# Reading a nanobody interface on a DPANN nucleotidyl transferase domain

The starting design is a 122-residue nanobody, modelled against a polymerase nucleotidyl transferase domain-containing protein from the DPANN group. All structures and binding effects described here come from computation, not from experiments.

Target sequence: MGWREDLDRFRGLVEKEYSPEKIILFGSRARGDEFTDSDVDLLIVSEKFENMSFRERMIKMQFLWEGDELLEALCYTPDEFEKKKRQFGIVKKGVEEGIAI

Starting nanobody: QVQLVESGGGSVQAGGSLRLSCAASGSIFSLFLLGWYRQAPGKQRELVAAIASNGETNYADFVKGRFTISRDNAKNTVYLQMNSLKPEDTAVYYCKAKAPRRLPGLDKYAYWGQGTQVTVSS

Folding the sequences together gives this model.
């Protein structure tokens, strides 16, 4: 229950700062088979990530995340996302199995 | 395992200054995002300031340039220099350390100190 409140707060902050085209929750918390200490796994797509390195994007998300769980936020521009979702791997699985939030 | 111990709290008159310290034990401190939070009686805990491993900082709006967060990785310590203190800054101040990813030897991804009291009288 606490992680959902933390996620809702995080989503609001990301929407305000980055105007994302999409935010997808994936992994165990999307499937409903998580443990208490499971990661919170997100895909976040925003044009505002354009001139930011992957490390800078991660740091900005960590500033916004107030939960105690590990946040795993994969942050892409729309162009990067379109390329990554066609490759076999976590982004494709996240698109296929995740929940838009 | 990481343990965090805050110090430097106390009582001051409005307009005064305090410097809070938070010493970490155990693991690789330099990789953590570090923060100071505060909680006044009957209020929710709120972010005051945070500093990332690359030195980037984030401050709550109410700070308005009065507080400065810094870190000394050699001493495994994060500081909060608090200037121009106001009575509304009265709270228990907590240190938080947040791992950026899974790291060997960690049992959690967020660690909290026990808090240090700051009291600002008018």
């Amino acid at each position: 229950m606490g992680w959902r409140e933390d996620l809702d707060r995080f989503r609001g902050l990301v929407e305000k700062e980055y105007s994302p085209e999409k935010i997808i929750l994936f992994g165990s918390r999307a499937r409903g088979d998580e443990f208490t200490d499971s990661d919170v796994d997100l895909l976040i797509v925003s044009e505002k990530f354009e001139n930011m390195s992957f490390r800078e994007r991660m740091i900005k998300m960590q500033f916004l995340w107030e939960g105690d769980e590990l946040l795993e936020a994969l942050c892409y521009t729309p162009d990067e996302f379109e390329k990554k979702k066609r490759q076999f791997g976590i982004v494709k699985k996240g698109v296929e199995e995740g929940i838009a939030i | 395992q990481v343990q965090l111990v805050e110090s430097g709290g106390g009582s001051v008159q409005a307009g005064g200054s305090l410097r809070l310290s938070c010493a970490a034990s155990g693991s690789i401190f330099s990789l953590f995002l570090l923060g100071w939070y505060r909680q006044a009686p009957g209020k929710q805990r709120e972010l005051v300031a945070a500093i990332a491993s690359n030195g980037e900082t984030n401050y709550a709006d109410f700070v308005k340039g009065r507080f400065t967060i810094s870190r000394d990785n050699a001493k495994n310590t994060v500081y909060l220099q608090m200037n121009s203190l106001k009575p509304e800054d009265t709270a228990v101040y907590y240190c938080k350390a947040k791992a950026p990813r899974r790291l060997p030897g960690l049992d959690k991804y967020a660690y909290w100190g026990q808090g240090t009291q700051v009291t600002v009288s008018s």

Numbering is sequential along each chain and follows no antibody scheme. The binder's CDR1 residue L33 and CDR2 residues A50, A52, E56 and N58 gather around F63 on a target helix. In CDR3, K96 and R102 form salt bridges with target loop residues D68 and D39, K98 hydrogen-bonds to the target backbone, and Y109 rests on target L70.

Each design adds binder mutations to the parent sequence, meaning the best one so far, and is compared with it.

## CDR2 and the target helix

The first design combines A50I, T57W and N58V, and predicted affinity is lower. The nanobody adopts a different pose. I50 now reaches target I59 and K60 as well as F63, V58 leaves F63 for target E56, I59 and K60, and W57 finds no lasting contact. The added hydrophobic bulk may not fit the original arrangement.

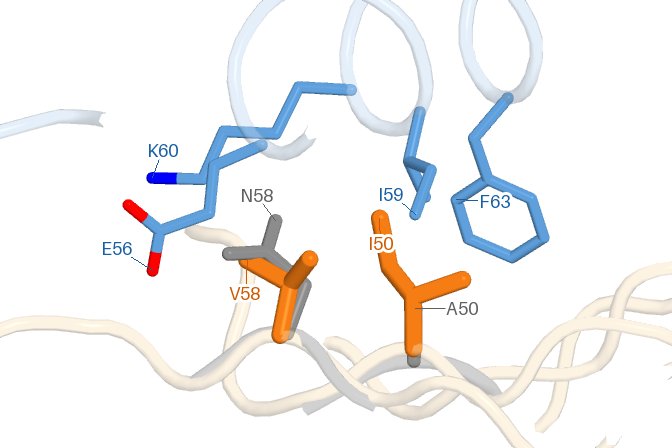
N58V and A50I near target E56, I59, K60 and F63, with the old binder laid onto the new pose, old side chains in gray, new ones in orange and target residues in blue. Here and below, any dashes link polar atoms that lie close in one sampled model; some don't hold up in repeat predictions, and the text doesn't count them.

With N58R alone, computed binding goes up. Like the asparagine, the arginine lies against target F63, but it also forms a salt bridge with target E17. Its length and positive charge probably let it serve both partners. N58R joins the parent sequence.

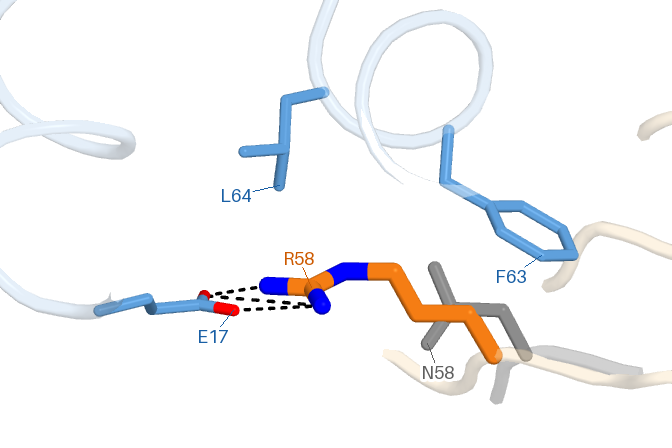
N58R with target E17, F63 and L64.

## CDR3 and CDR2 across the helix and loops

K98Q, P100L and Y109G together leave predicted affinity about the same. Q98 keeps the hydrogen bond to the target Q62 backbone and trades the one to W65 for Q62's side chain. L100 packs against target Q62. G109 gives up target L70, but its backbone and that of A110 bond to the target D68 backbone. Binder K96 loses its salt bridge to D68, so gains and losses may cancel. The parent sequence stays.

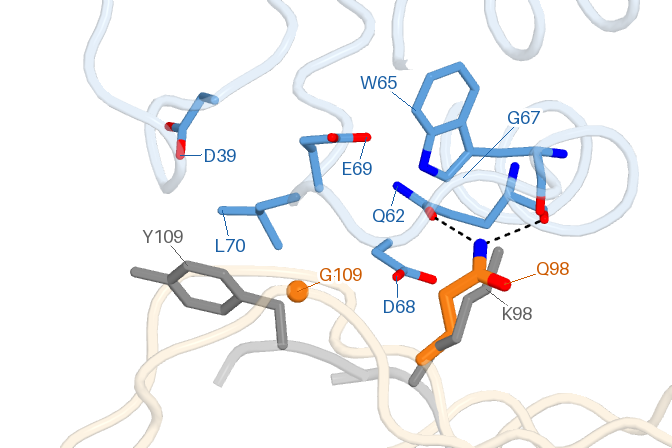
K98Q and Y109G with target Q62, W65, D68, L70 and nearby residues.

The design with I51S, E56R and Y109F is expected to be a much weaker binder. It yields no reliable pose, so only the old contacts can guide us. Binder E56 pairs with target K60 in the parent, and arginine could turn that attraction into repulsion. I51 hardly meets the target, but may support CDR2 from within.

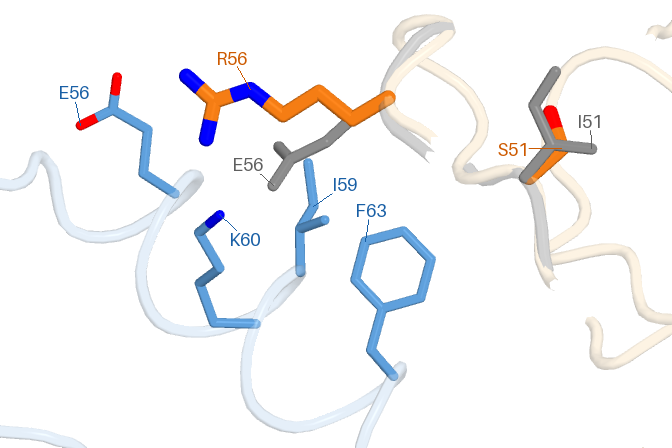
E56R and I51S near target E56, I59, K60 and F63, with the variant laid onto the parent's pose.

Y109Q on its own is predicted to bind worse. Glutamine still lies against target L70, and contacts even appear elsewhere, including a hydrogen bond from binder S53 to target R55. The contacts do not explain the drop, though a polar amide may cover leucine less well than an aromatic ring does.

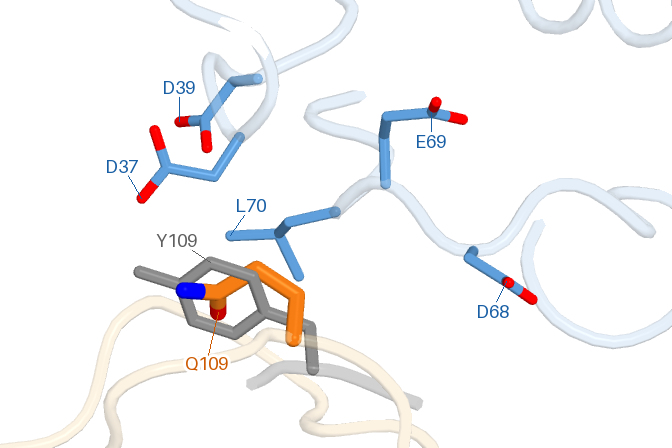
Y109Q with target D37, D39, D68, E69 and L70.

Next come N54R, K98Q and D107E, and predicted affinity is higher. R54 packs against target R55 despite their like charges, while binder E56 switches from target K60 to R55, perhaps easing the repulsion. Binder A52 gains target I59. Q98 loses the lysine's backbone hydrogen bonds, and position 107 still has no stable contact. No single mutation can take the credit, and all three enter the parent sequence.

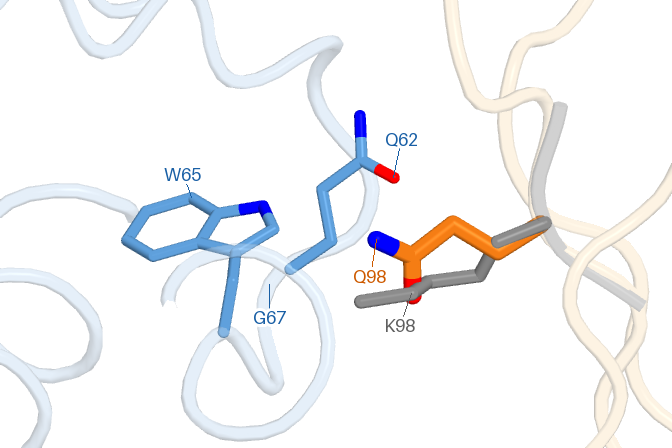
K98Q with target Q62, W65 and G67.

For I51L, P100S and R102Y, computed binding goes down sharply. L51 remains peripheral, and S100 keeps proline's backbone hydrogen bond to target Q62. The clearest change is at 102, where tyrosine only brushes target L70 and the salt bridge to target D39 is gone. That lost charge pair is the likeliest cause, although it is not isolated here.

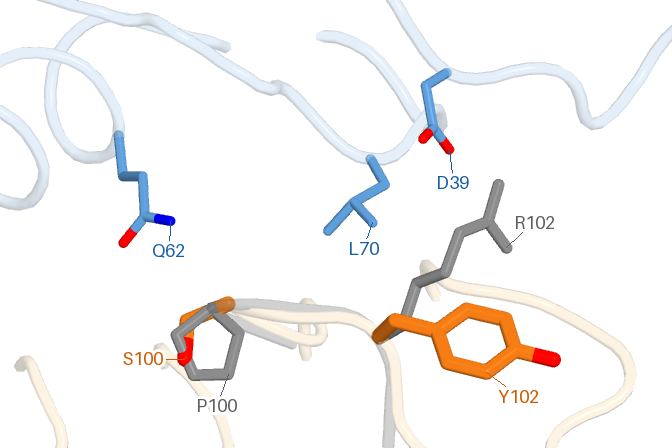
P100S and R102Y with target D39, Q62 and L70.

## Around target R55, I59 and F63

A design carrying A52Y, R54P and E56N is predicted to bind worse. Y52 hydrogen-bonds to target R55 and keeps I59, but leaves F63. P54 no longer packs on target R55, and neutral N56 loses the salt bridge to it. The new hydrogen bond apparently cannot repay these losses.

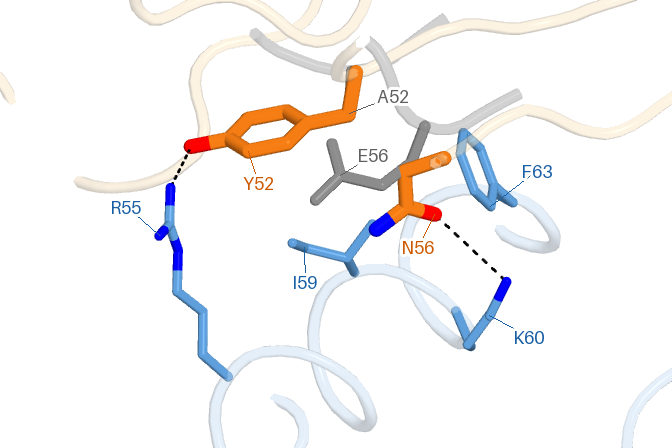
A52Y and E56N with target R55, I59, K60 and F63.

L33M, in CDR1, leaves computed binding essentially unchanged. Methionine covers target Q62 and F63 as leucine does and also reaches I59. Either hydrophobic side chain seems adequate, and the parent sequence keeps leucine.

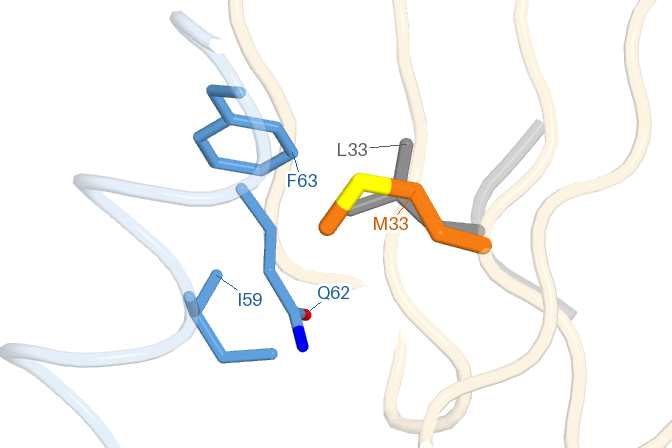
L33M with target I59, Q62 and F63.

Predicted affinity is far lower with A52S, T57N and R102S, and the model cannot place this nanobody with confidence. In the parent, A52 sits against target I59 and F63, a greasy setting for a hydroxyl, while T57 is marginal. Serine at 102 cannot form arginine's salt bridge to target D39, echoing R102Y.

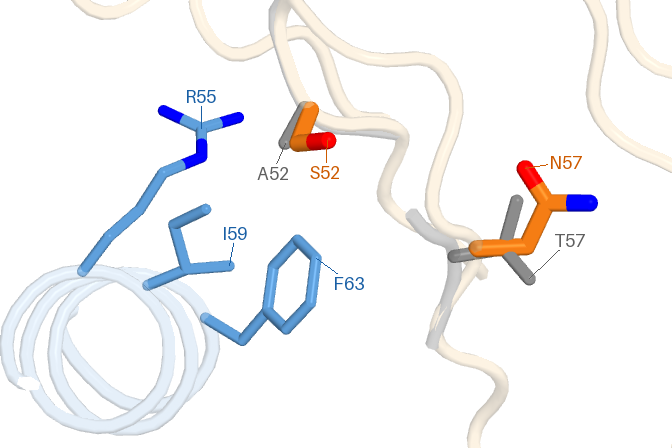
A52S and T57N near target R55, I59 and F63, with the variant laid onto the parent's pose.

R54Y, T57M and R101M give what is expected to be a weaker binder. Y54 still packs on target R55, now without the like charge, and the methionines only graze target F63 and L70, as their predecessors do. These contacts offer no clear reason for the decline.

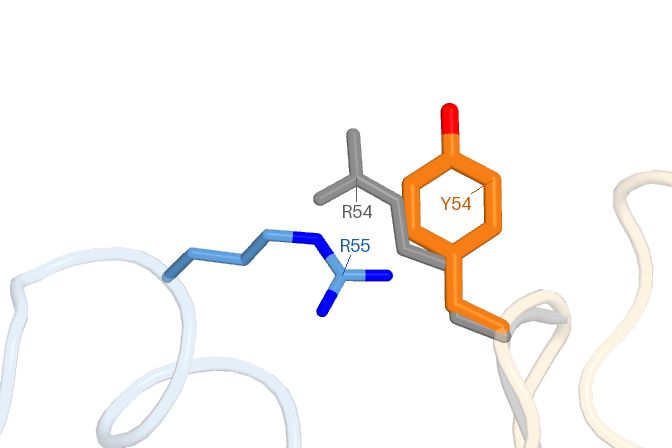
R54Y with target R55.

## The flanks of the helix and the D68 loop

Computed binding goes down with R58N, P100Q and Y109R. Q100 adds a hydrogen bond and packing at target Q62, and R109 lies against target E69 and L70. However, restoring N58 gives up the salt bridge to target E17 and the contact with L64. That loss fits the earlier gain from N58R alone.

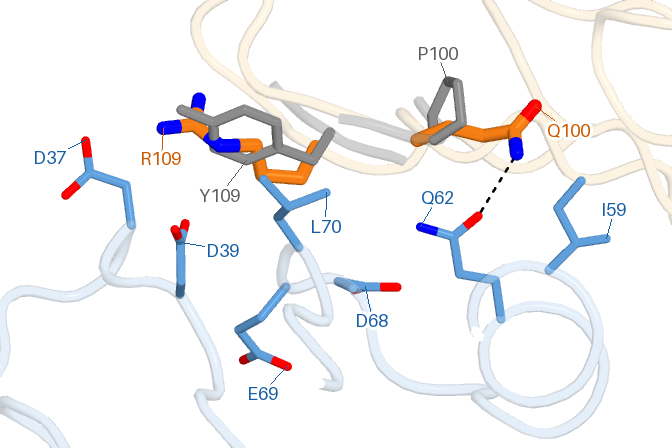
Y109R and P100Q with target Q62, E69, L70 and nearby residues.

With S53D, R54E and E56Y, the nanobody is predicted to bind worse. E54 forms a salt bridge with target R55, while Y56 gives up that role to pack on target E56, I59 and F63. D53 makes no persistent contact. Putting an opposite charge at 54 is evidently not enough in this combination.

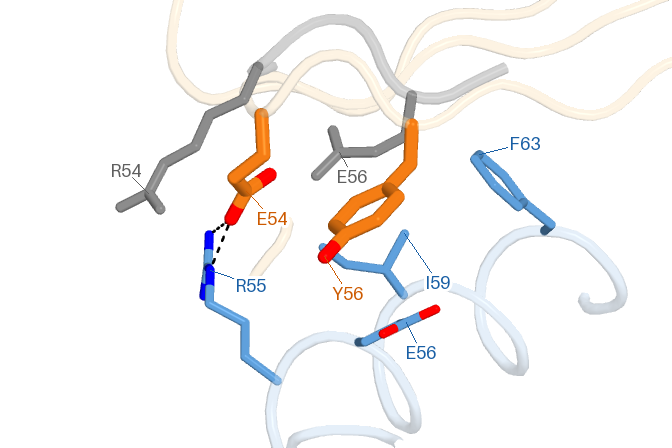
E56Y and R54E with target R55, E56, I59 and F63.

The combination of S53D, P100L and Y109G is predicted to bind better. This time, with R54 and E56 retained on the binder, D53 forms a salt bridge to target R55. L100 packs on target I59 and Q62, and binder Q98 hydrogen-bonds to Q62's backbone and side chain. G109 and A110 again pair with the target D68 backbone, plausibly helped by glycine's flexibility.

P100L and Y109G appeared earlier in a design with no net change, so the gain may come from D53 or from the different background. All three mutations pass into the parent sequence.

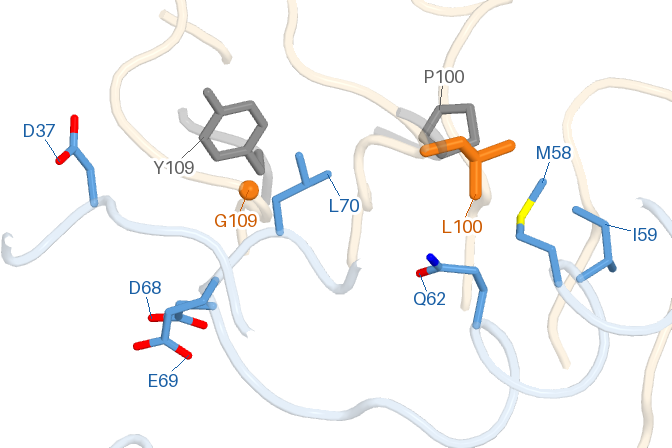
P100L and Y109G with target I59, Q62, D68, L70 and nearby residues.

D53E makes little difference to predicted affinity. The longer acid keeps the salt bridge to target R55, although binder L100 loses touch with target I59. Charge seems to matter more than length here, and D53 stays.

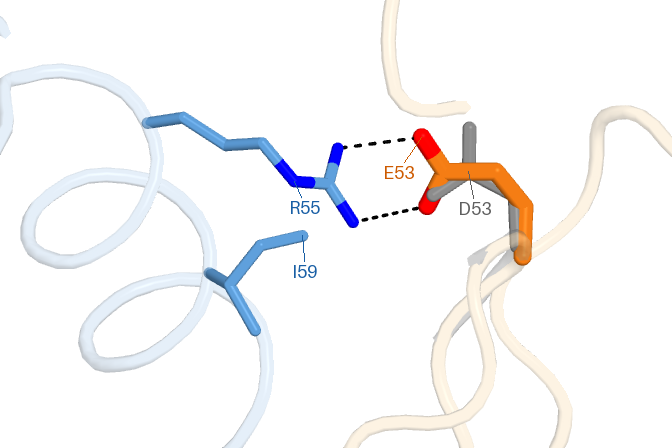
D53E with target R55 and I59.

A52M, R101V and A110N together are expected to make a far weaker binder. M52 retains target I59 and F63, and V101 loses only a glancing contact. N110, however, loses alanine's backbone bond and packing with target D68. Elsewhere, binder Y37, Q44 and K96 lose target E66, R9 and G67, respectively. Larger side chains at 52 or 110 may be unseating this side of the interface.

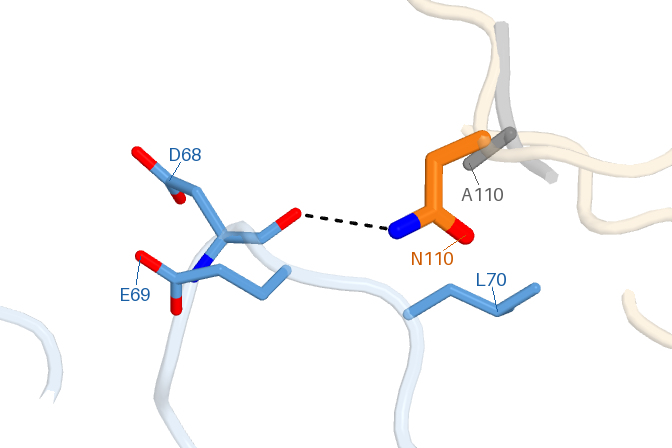
A110N near target D68, E69 and L70, with the old binder laid onto the new pose.

With T57R, L100M and R101K, computed binding holds about level. M100 preserves the packing on target I59 and Q62 and adds M58, while R57 and K101 stay at the fringe. The main contacts survive, and the parent sequence is retained.

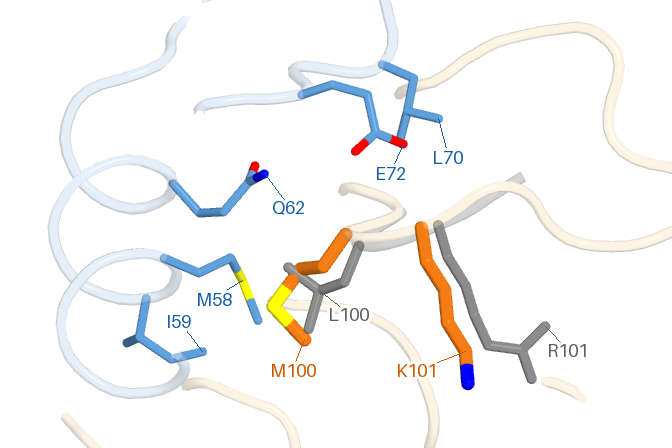
L100M and R101K with target M58, I59, Q62, L70 and E72.

## The resulting interface

The best design overall carries S53D, N54R, N58R, K98Q, P100L, D107E and Y109G. Its modelled interface is confident, and its predicted affinity is far higher than that of the starting design.

Final nanobody: QVQLVESGGGSVQAGGSLRLSCAASGSIFSLFLLGWYRQAPGKQRELVAAIADRGETRYADFVKGRFTISRDNAKNTVYLQMNSLKPEDTAVYYCKAQALRRLPGLEKGAYWGQGTQVTVSS

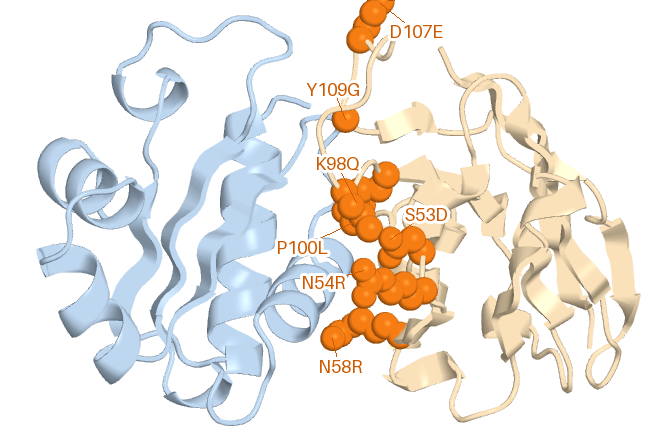
The whole final complex, with the target in pale blue, the binder in pale orange and side chains that differ from the start as orange spheres.

On the target helix, the predictions favor hydrophobic cover for I59, Q62 and F63: leucine or methionine at binder positions 33 and 100, and small alanines at 50 and 52. Binder Q98 supplies hydrogen bonds to target Q62.

Around that core, they favor matched charges. Arginine at binder 58, reaching target E17, is the only gain isolated by a single mutation. Target R55 is served by either acid at binder 53 and glutamate at 56, with R54 packed alongside. Binder R102 pairs with target D39, and both designs that replace it have far lower predicted affinity.

Along the target's W65 to D68 loop, the predictions favor close backbone pairing through binder G109 and A110, supported by hydrogen bonds from K96 and W112. Framework residues Y37, Q44 and R45 extend the interface to target E66 and R9.

They disfavor glutamine in place of binder Y109, and designs that replace I51, A52, R54, E56 or A110, although those five are only changed alongside other positions. Above all, they argue against giving up an established salt bridge or backbone pairing just to add a larger side chain.